# Editing a nanobody against an anti-sigma factor antagonist

The target is an anti-sigma factor antagonist from Tissierellia: MFNIDFQENGELVVSLSGDLDINTVKQFQDEVLKNYSQVDKDFVFDLKDLDYIDSTGLGAIITVYKEVNDKGYKLRVINAKKNVRKLFFITELDSLFEIGE

The starting nanobody, numbered sequentially rather than by an antibody scheme: QVQLVETGGGLVQPGGSLKLSCAASGSDFSNLIVGWYRQAPGKQRELVATMTPGGRIYSEDSVKGRFTISRDNAKNTVYLQMNSLKPEDTAVYYCNALSVYVLGPTYWGQGTQVTVSS

The predicted pose of the binder on its target:
Amino acid sequence: MFNIDFQENGELVVSLSGDLDINTVKQFQDEVLKNYSQVDKDFVFDLKDLDYIDSTGLGAIITVYKEVNDKGYKLRVINAKKNVRKLFFITELDSLFEIGE
Amino acid sequence: QVQLVETGGGLVQPGGSLKLSCAASGSDFSNLIVGWYRQAPGKQRELVATMTPGGRIYSEDSVKGRFTISRDNAKNTVYLQMNSLKPEDTAVYYCNALSVYVLGPTYWGQGTQVTVSS
Repeated sequence: MFNIDFQENGELVVSLSGDLDINTVKQFQDEVLKNYSQVDKDFVFDLKDLDYIDSTGLGAIITVYKEVNDKGYKLRVINAKKNVRKLFFITELDSLFEIGE
Repeated sequence: QVQLVETGGGLVQPGGSLKLSCAASGSDFSNLIVGWYRQAPGKQRELVATMTPGGRIYSEDSVKGRFTISRDNAKNTVYLQMNSLKPEDTAVYYCNALSVYVLGPTYWGQGTQVTVSS
């Protein structure tokens, strides 16, 4: 199960819930592409309700980071659960974008 | 395009050892985060171990001290040395590659079955 929600408030806040993995990444990509092409602001992934992510999911987040960064904006991740947050550090993604609270 | 092919799986008794290999082709292997995931029947695929291009290694607590990831950049190969195997290690093991330095897709092998039973 995977759900994604978008809210704009000075930033584009993208809330992810469920599992972001090889089985759900297509849905993520389609939803982000549909919504991102209209955005000229900073990007925030809110992972409070994200239970699981694998390497495919991480790759998809990196792809979004690249697009956001190429437009001159920042991407950050907030509220990741301990198991998910750990993956950002062990892959050294915290060198690319902010992993916050 | 990267293709990953795992070998080395099989049937082994508890306490035994196996060494998995993953041959990579078609990419700049040395710039990839490489890793191993496993999936037991009816469960999600779970991380086992990873290694960054800089050599940072991570292993899940359930396999720490028993499993060792390594890589040989000259041979474009990732290894997983699995010692002191337990029945709960039974799973399909998948090789994985991810780029953090160049925008690119993630890659998965087809998997190799490891079965630990008496």

Every structure and binding effect here is predicted by computation, not measured in a laboratory.

## CDR2 and the outer parts of CDR1 and CDR3

Q: How does Y58F, in CDR2, affect the predicted favourability of binding?

A: It goes down sharply. The binder's Tyr58 lies against the target's Lys86 and Ile90 and hydrogen-bonds to the lysine. Phenylalanine lacks the hydroxyl, and the variant cannot be placed reliably on the target. A ring of this size may need its polar group here. The starting design remains the incumbent.

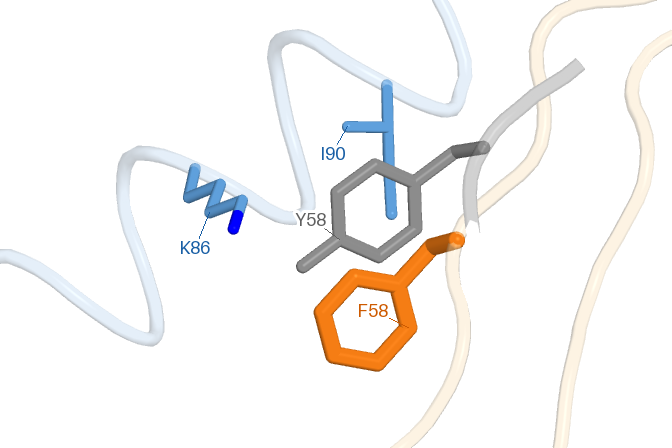
Y58F beside the target's Lys86 and Ile90, with the old side chain gray, the new one orange and target residues blue. Dashes in these pictures mark polar contacts in a single prediction; the description keeps to bonds found in a majority of the models.

Q: Could D28I in CDR1 and L103G in CDR3 cost the binder some of its grip?

A: No, the predicted grip tightens, and both edits are kept. Position 28 makes no lasting contact either way. Leu103 rests on the target's Thr63 and Lys66, whereas glycine only grazes Lys66. The binder's Thr106 gains a hydrogen bond to the target's Ser55 backbone, while its Tyr58 stops packing against Lys86. Glycine may let CDR3 settle better, though neither edit is tested alone.

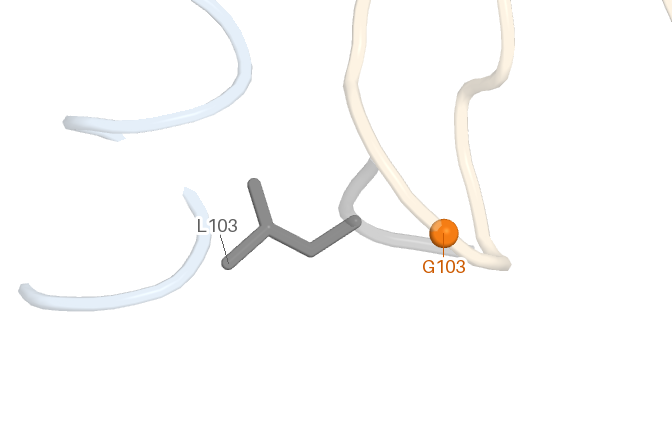
L103G, with the old binder laid onto the new pose and no target residue close enough to draw.

Q: How does the variant with T52S in CDR2 and Y101S in CDR3 stack up against the incumbent?

A: Behind it in predicted binding. Ser52 keeps threonine's contact with the target's Glu92 and adds a hydrogen bond to it. Ser101 loses tyrosine's faint touch on the target's Lys66. Both edits remove nonpolar surface, which the new bond may not repay.

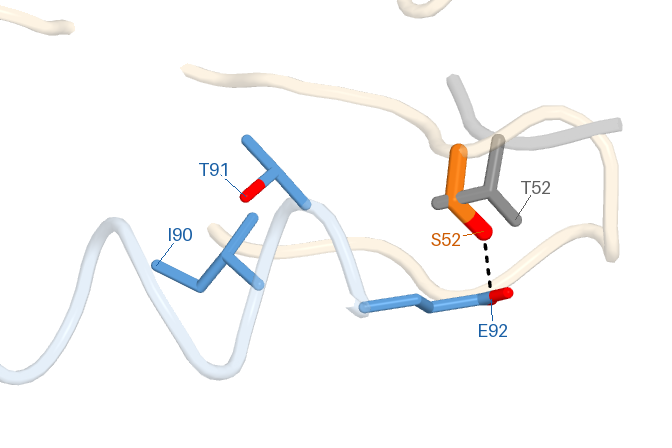
T52S near the target's Ile90, Thr91 and Glu92.

Q: Do Y58L in CDR2 and P105R in CDR3 reduce the binder's predicted affinity?

A: Yes, they reduce it. Leu58 reaches the target's Lys86, Leu87 and Ile90 but cannot form tyrosine's hydrogen bond. Arg105 gives up proline's contact with the target's Gly59. The binder's Glu60 also loses its salt bridge to Lys86, and its Lys64 comes near that like charge. Poorer electrostatics may contribute to the decline.

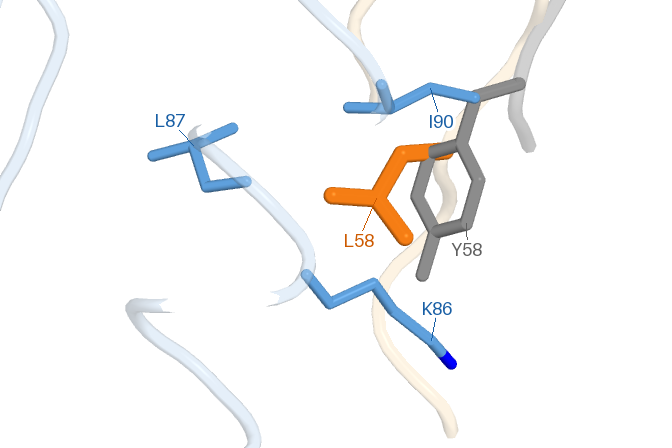
Y58L among the target's Lys86, Leu87 and Ile90.

## Facing the target's Ile90, Thr91 and Glu92

Q: Is I33M, in CDR1, likely to harm binding?

A: Yes, it is predicted to be very harmful. Methionine meets the target's Thr91 just as isoleucine does, but the binder's Leu98 and Val100 lose touch with the target's Leu58 and Leu96, respectively. The longer, unbranched side chain may disturb the hydrophobic packing of CDR3.

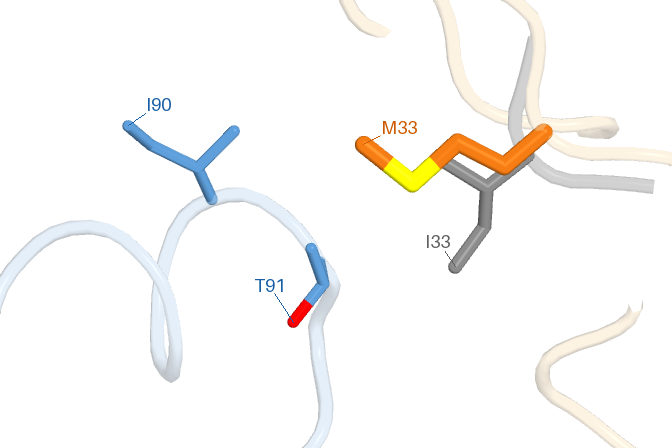
I33M beside the target's Ile90 and Thr91.

Q: What does T52Y, in CDR2, do to the computed favourability of binding?

A: It falls steeply. The binder's compact Thr52 sits against the target's Glu92, and with tyrosine no trustworthy complex emerges. The ring is probably too large for the space.

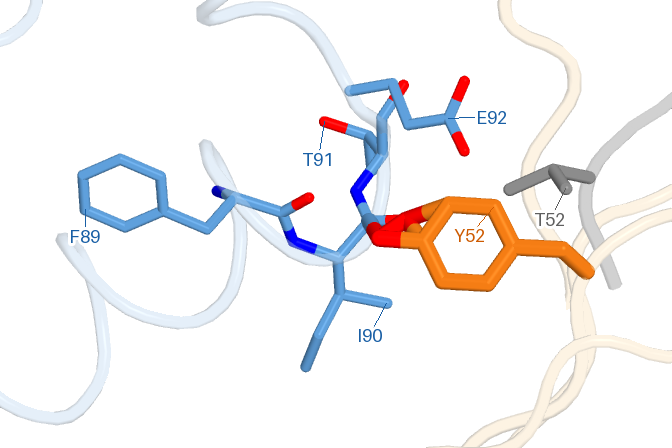
T52Y near the target's Phe89, Ile90, Thr91 and Glu92.

Q: Could T50R in CDR2 and L98Y in CDR3 weaken the binder's hold?

A: Yes, the predicted hold loosens greatly. In the incumbent, Thr50 skims the target's Ile90, and Leu98 nestles against the target's Leu58 and Ile62. The variant has no dependable bound arrangement. Both edits bring larger, more polar groups to hydrophobic surfaces, so either could be responsible.

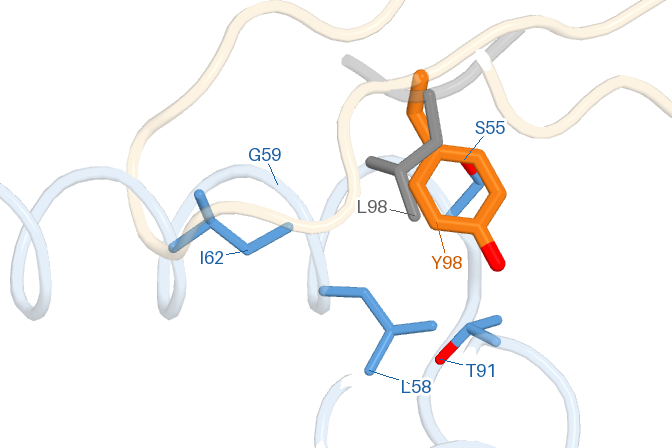
L98Y near the target's Leu58, Gly59 and Ile62, with the variant laid onto the earlier design's pose.

Q: How does the variant with G54R and Y58W, both in CDR2, compare with the incumbent?

A: It is ahead in predicted binding and takes over. Arg54 brushes the target's oppositely charged Glu92, which glycine does not reach. Trp58 keeps the contact with the target's Ile90 but drops tyrosine's hydrogen bond to Lys86, so that bond is not indispensable. The binder's Thr52 gains a hydrogen bond to Glu92, although its Glu60, Leu98 and Thr106 give up interactions. The broader ring, the added charge or both may outweigh those losses.

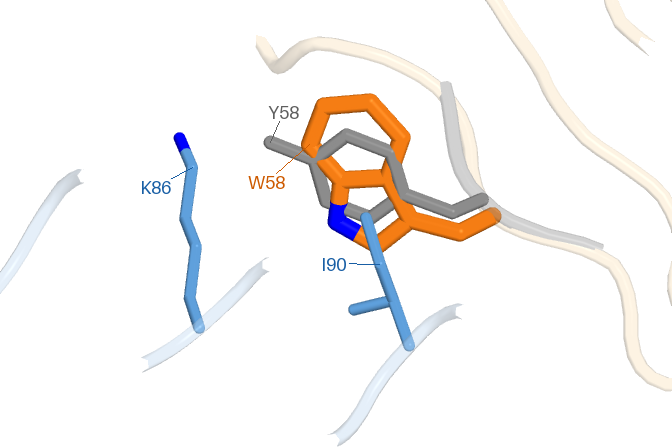
Y58W beside the target's Lys86 and Ile90.

## CDR3 and its neighbouring loops

Q: Does P105A, in CDR3, lower the predicted affinity?

A: No, it raises it, and the edit is carried forward. In this setting neither proline nor alanine stays in contact with the target, so contacts do not explain the gain. Removing proline's backbone constraint may let the loop adopt a better shape.

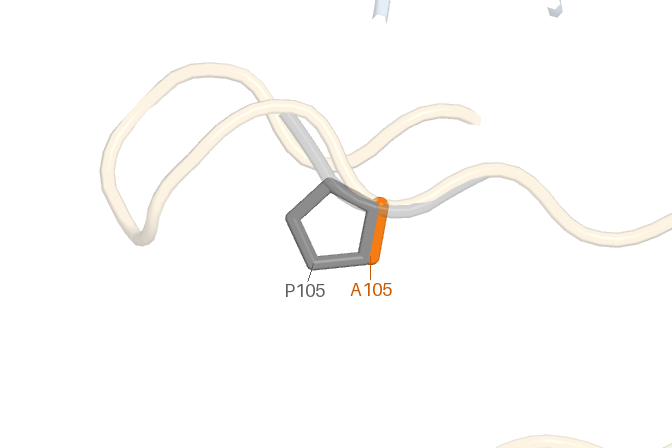
P105A, with no target residue near enough to draw.

Q: Are I33F in CDR1, T52S in CDR2, and L98I and G104L in CDR3 likely to be harmful together?

A: Yes, the predicted harm is severe. In the incumbent, Ile33 and Thr52 meet the target's Thr91, Thr52 also bonds to Glu92, Leu98 lies against the target's Ile62, and Gly104 skims its Gly59, Ile62 and Thr63. The variant's placement is too uncertain to read. Added bulk at 33 or 104 is a plausible cause, but no edit can be singled out.

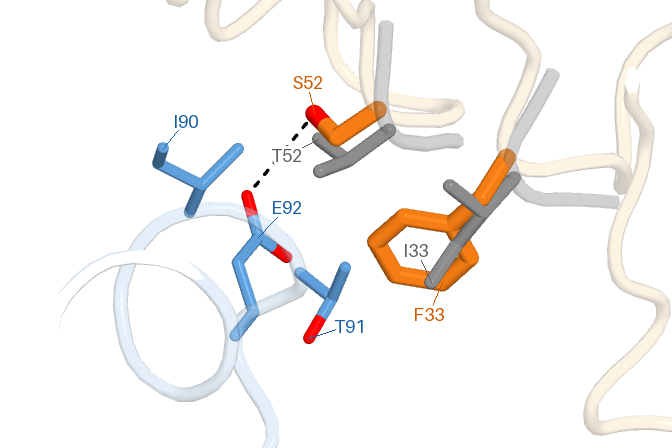
T52S and I33F near the target's Ile90, Thr91 and Glu92.

Q: How is the predicted favourability of binding affected by I33V in CDR1, T52V in CDR2, and S99A and V102L in CDR3?

A: It goes up, and all four edits join the incumbent. Val33 preserves the contact with the target's Thr91. Val52 stays against the target's Glu92, without threonine's hydrogen bond or its contact with Thr91. Ala99 loses serine's light touch on the target's Ile62, and position 102 remains unengaged.

The gains appear at unedited binder residues: Leu98 reaches the target's Leu58, Val100 reaches its Ile62, and Tyr101 hydrogen-bonds to its Glu92. The edits may jointly seat CDR3 more snugly.

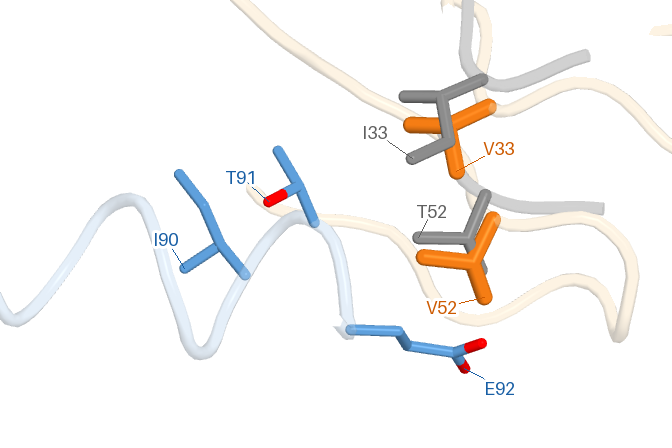
T52V and I33V near the target's Ile90, Thr91 and Glu92.

Q: Could W58Y in CDR2 and Y101S in CDR3 cost the binder some grip?

A: Yes, the modelled grip loosens. Tyr58 restores the hydrogen bond to the target's Lys86 and still meets Ile90, but lacks tryptophan's packing against the lysine. Ser101 forfeits tyrosine's hydrogen bonds to the target's Glu92 and Ser95 and its contact with Leu96. The binder's Leu98 and Thr106 also lose interactions. Serine seems too short to do Tyr101's work, though the edit at 58 may share the blame.

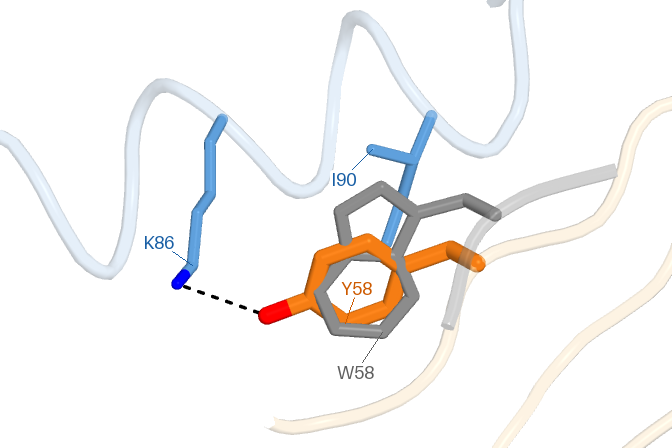
W58Y beside the target's Lys86 and Ile90.

## Along the target's helix from Ser55 to Lys66

Q: Where does the variant with W58Y in CDR2 and L98Y, G103V and G104S in CDR3 stand against the incumbent?

A: Far behind it in predicted binding, with no credible complex. In the incumbent, Trp58 covers the target's Lys86 and Ile90, and Leu98 meets the target's Leu58 and Ile62. Gly103 hydrogen-bonds through its backbone to the target's Thr63, with Gly104 close to the same helix. A ring at 98 could crowd this surface, and replacing the glycines could restrict the loop's shape.

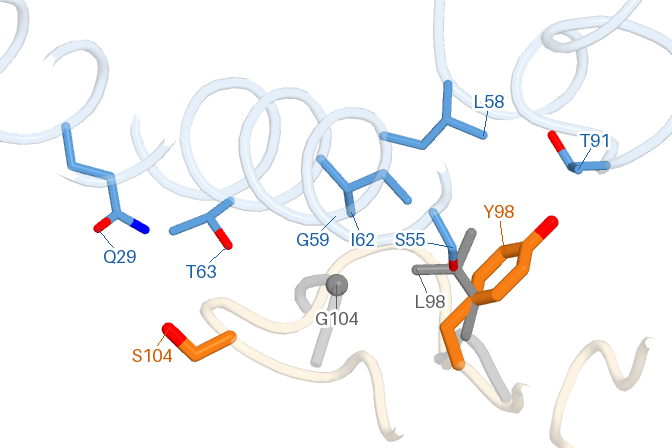
L98Y and G104S near the target's Leu58, Gly59, Ile62 and Thr63, with the variant laid onto the earlier design's pose.

Q: Do L98P and G103D, both in CDR3, reduce the predicted affinity?

A: Yes, greatly, and the binder's position on the target becomes uncertain. Proline constrains the backbone and lacks leucine's reach toward the target's Leu58 and Ile62. Aspartate adds charge where glycine's backbone bonds to the target's Thr63. Either could unseat the loop.

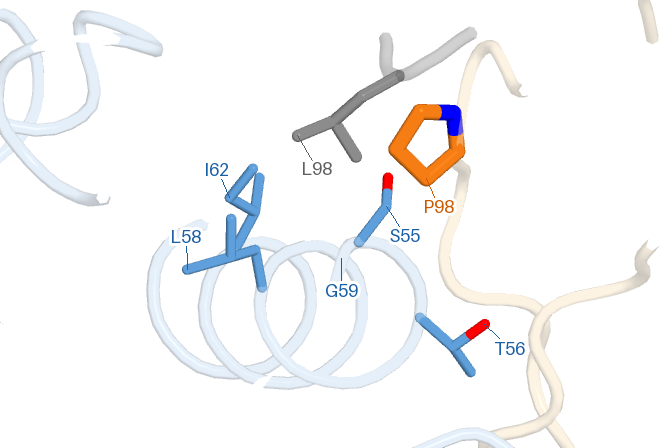
L98P near the target's Ser55, Leu58 and Ile62, with the variant laid onto the earlier design's pose.

Q: Is the CDR3 pair G103D and G104F likely to harm binding?

A: Yes, the prediction is strongly unfavourable. Neither new residue engages the target, so the backbone bond to its Thr63 and the light contacts along its helix disappear. The binder's Val100 leaves the target's Leu93, and Tyr101 loses its bonds to Glu92 and Ser95. New interactions from the binder's Arg56, Leu98 and Val100 do not compensate. The loop appears to rearrange without its glycines.

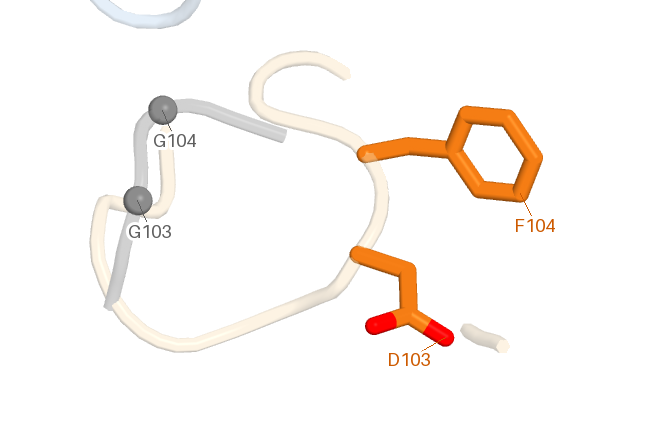
G103D and G104F, with the old binder laid onto the new pose and no target residue close enough to draw.

Q: How do V52N in CDR2 and T106Y in CDR3 affect the computed favourability of binding?

A: It drops a long way. Asn52 adds a hydrogen bond to the target's Glu92, but the binder's Arg56 loses both its salt bridge to that residue and its bond to the target's Phe89 backbone. Tyr106 extends threonine's packing from the target's Ser55 and Thr56 to Gly59, yet loses the bond to Ser55's backbone. The new contacts seem worth less than those displaced.

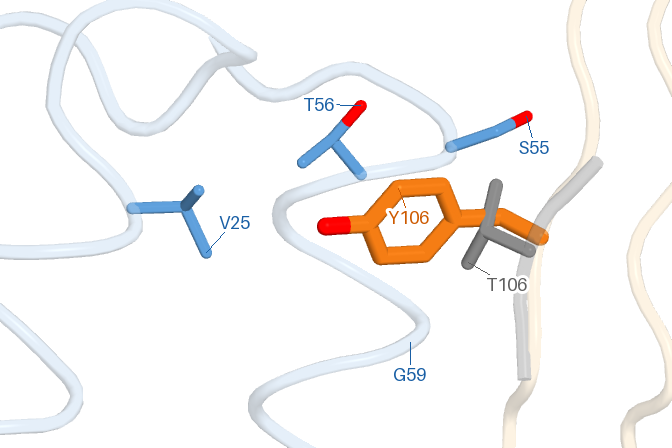
T106Y near the target's Ser55, Thr56 and Gly59.

Q: Could G103K and T106K, both in CDR3, loosen the binder's grip?

A: Yes, the predicted grip is much weaker, and no reliable bound structure results. In the incumbent, Gly103 bonds to the target's Thr63, and Thr106 fits against the target's Ser55 and Thr56. Long, charged lysines probably suit such close approaches poorly.

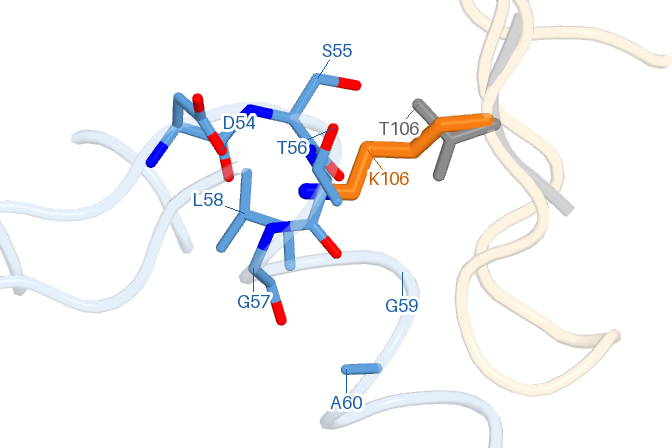
T106K near the target's Asp54, Ser55, Thr56 and Gly59, with the variant laid onto the earlier design's pose.

## The whole interface

The best design carries D28I, I33V, T52V, G54R, Y58W, S99A, V102L, L103G and P105A. It is predicted to bind far better than the starting nanobody, through a confidently modelled interface.

Its sequence is: QVQLVETGGGLVQPGGSLKLSCAASGSIFSNLVVGWYRQAPGKQRELVATMVPRGRIWSEDSVKGRFTISRDNAKNTVYLQMNSLKPEDTAVYYCNALAVYLGGATYWGQGTQVTVSS

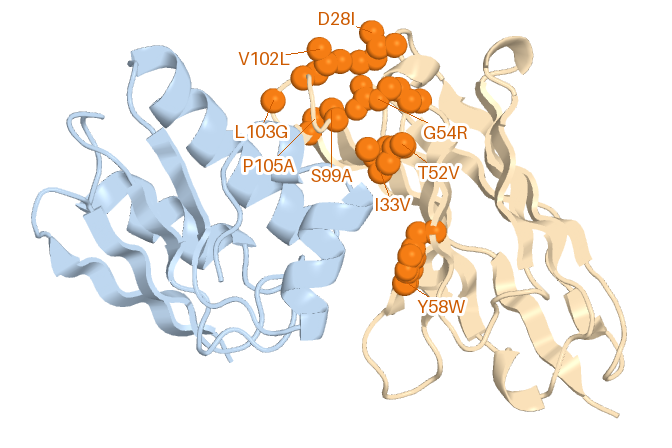
The final complex, with the target pale blue, the binder pale orange and side chains that differ from the start as orange spheres.

Along the target's Ser55 to Thr63, the predictions favour a close-fitting CDR3: leucine at binder position 98 and valine at 100 for the hydrophobic surface around Ile62, glycines at 103 and 104, alanine over proline at 105, and a small hydrogen-bonding threonine at 106.

Around the target's Lys86 to Leu96, they favour compact, branched side chains at binder positions 33 and 52, a broad tryptophan at 58, and a tyrosine at 101 that reaches Glu92 and Ser95. Many of these preferences rest on combined edits. Unedited binder residues also carry the interface: Arg56 pairs with Glu92, while Tyr37, Gln44, Arg45, Asn96 and Trp108 hydrogen-bond around the target's Asp19, Tyr52, Ser55 and Thr56.

The predictions argue against methionine at binder position 33, tyrosine at 52 and phenylalanine at 58, and, less directly, against replacing Leu98 or adding bulk or charge at 103, 104 and 106. They favour preserving the fit of the neighbouring loops over gaining an isolated hydrogen bond.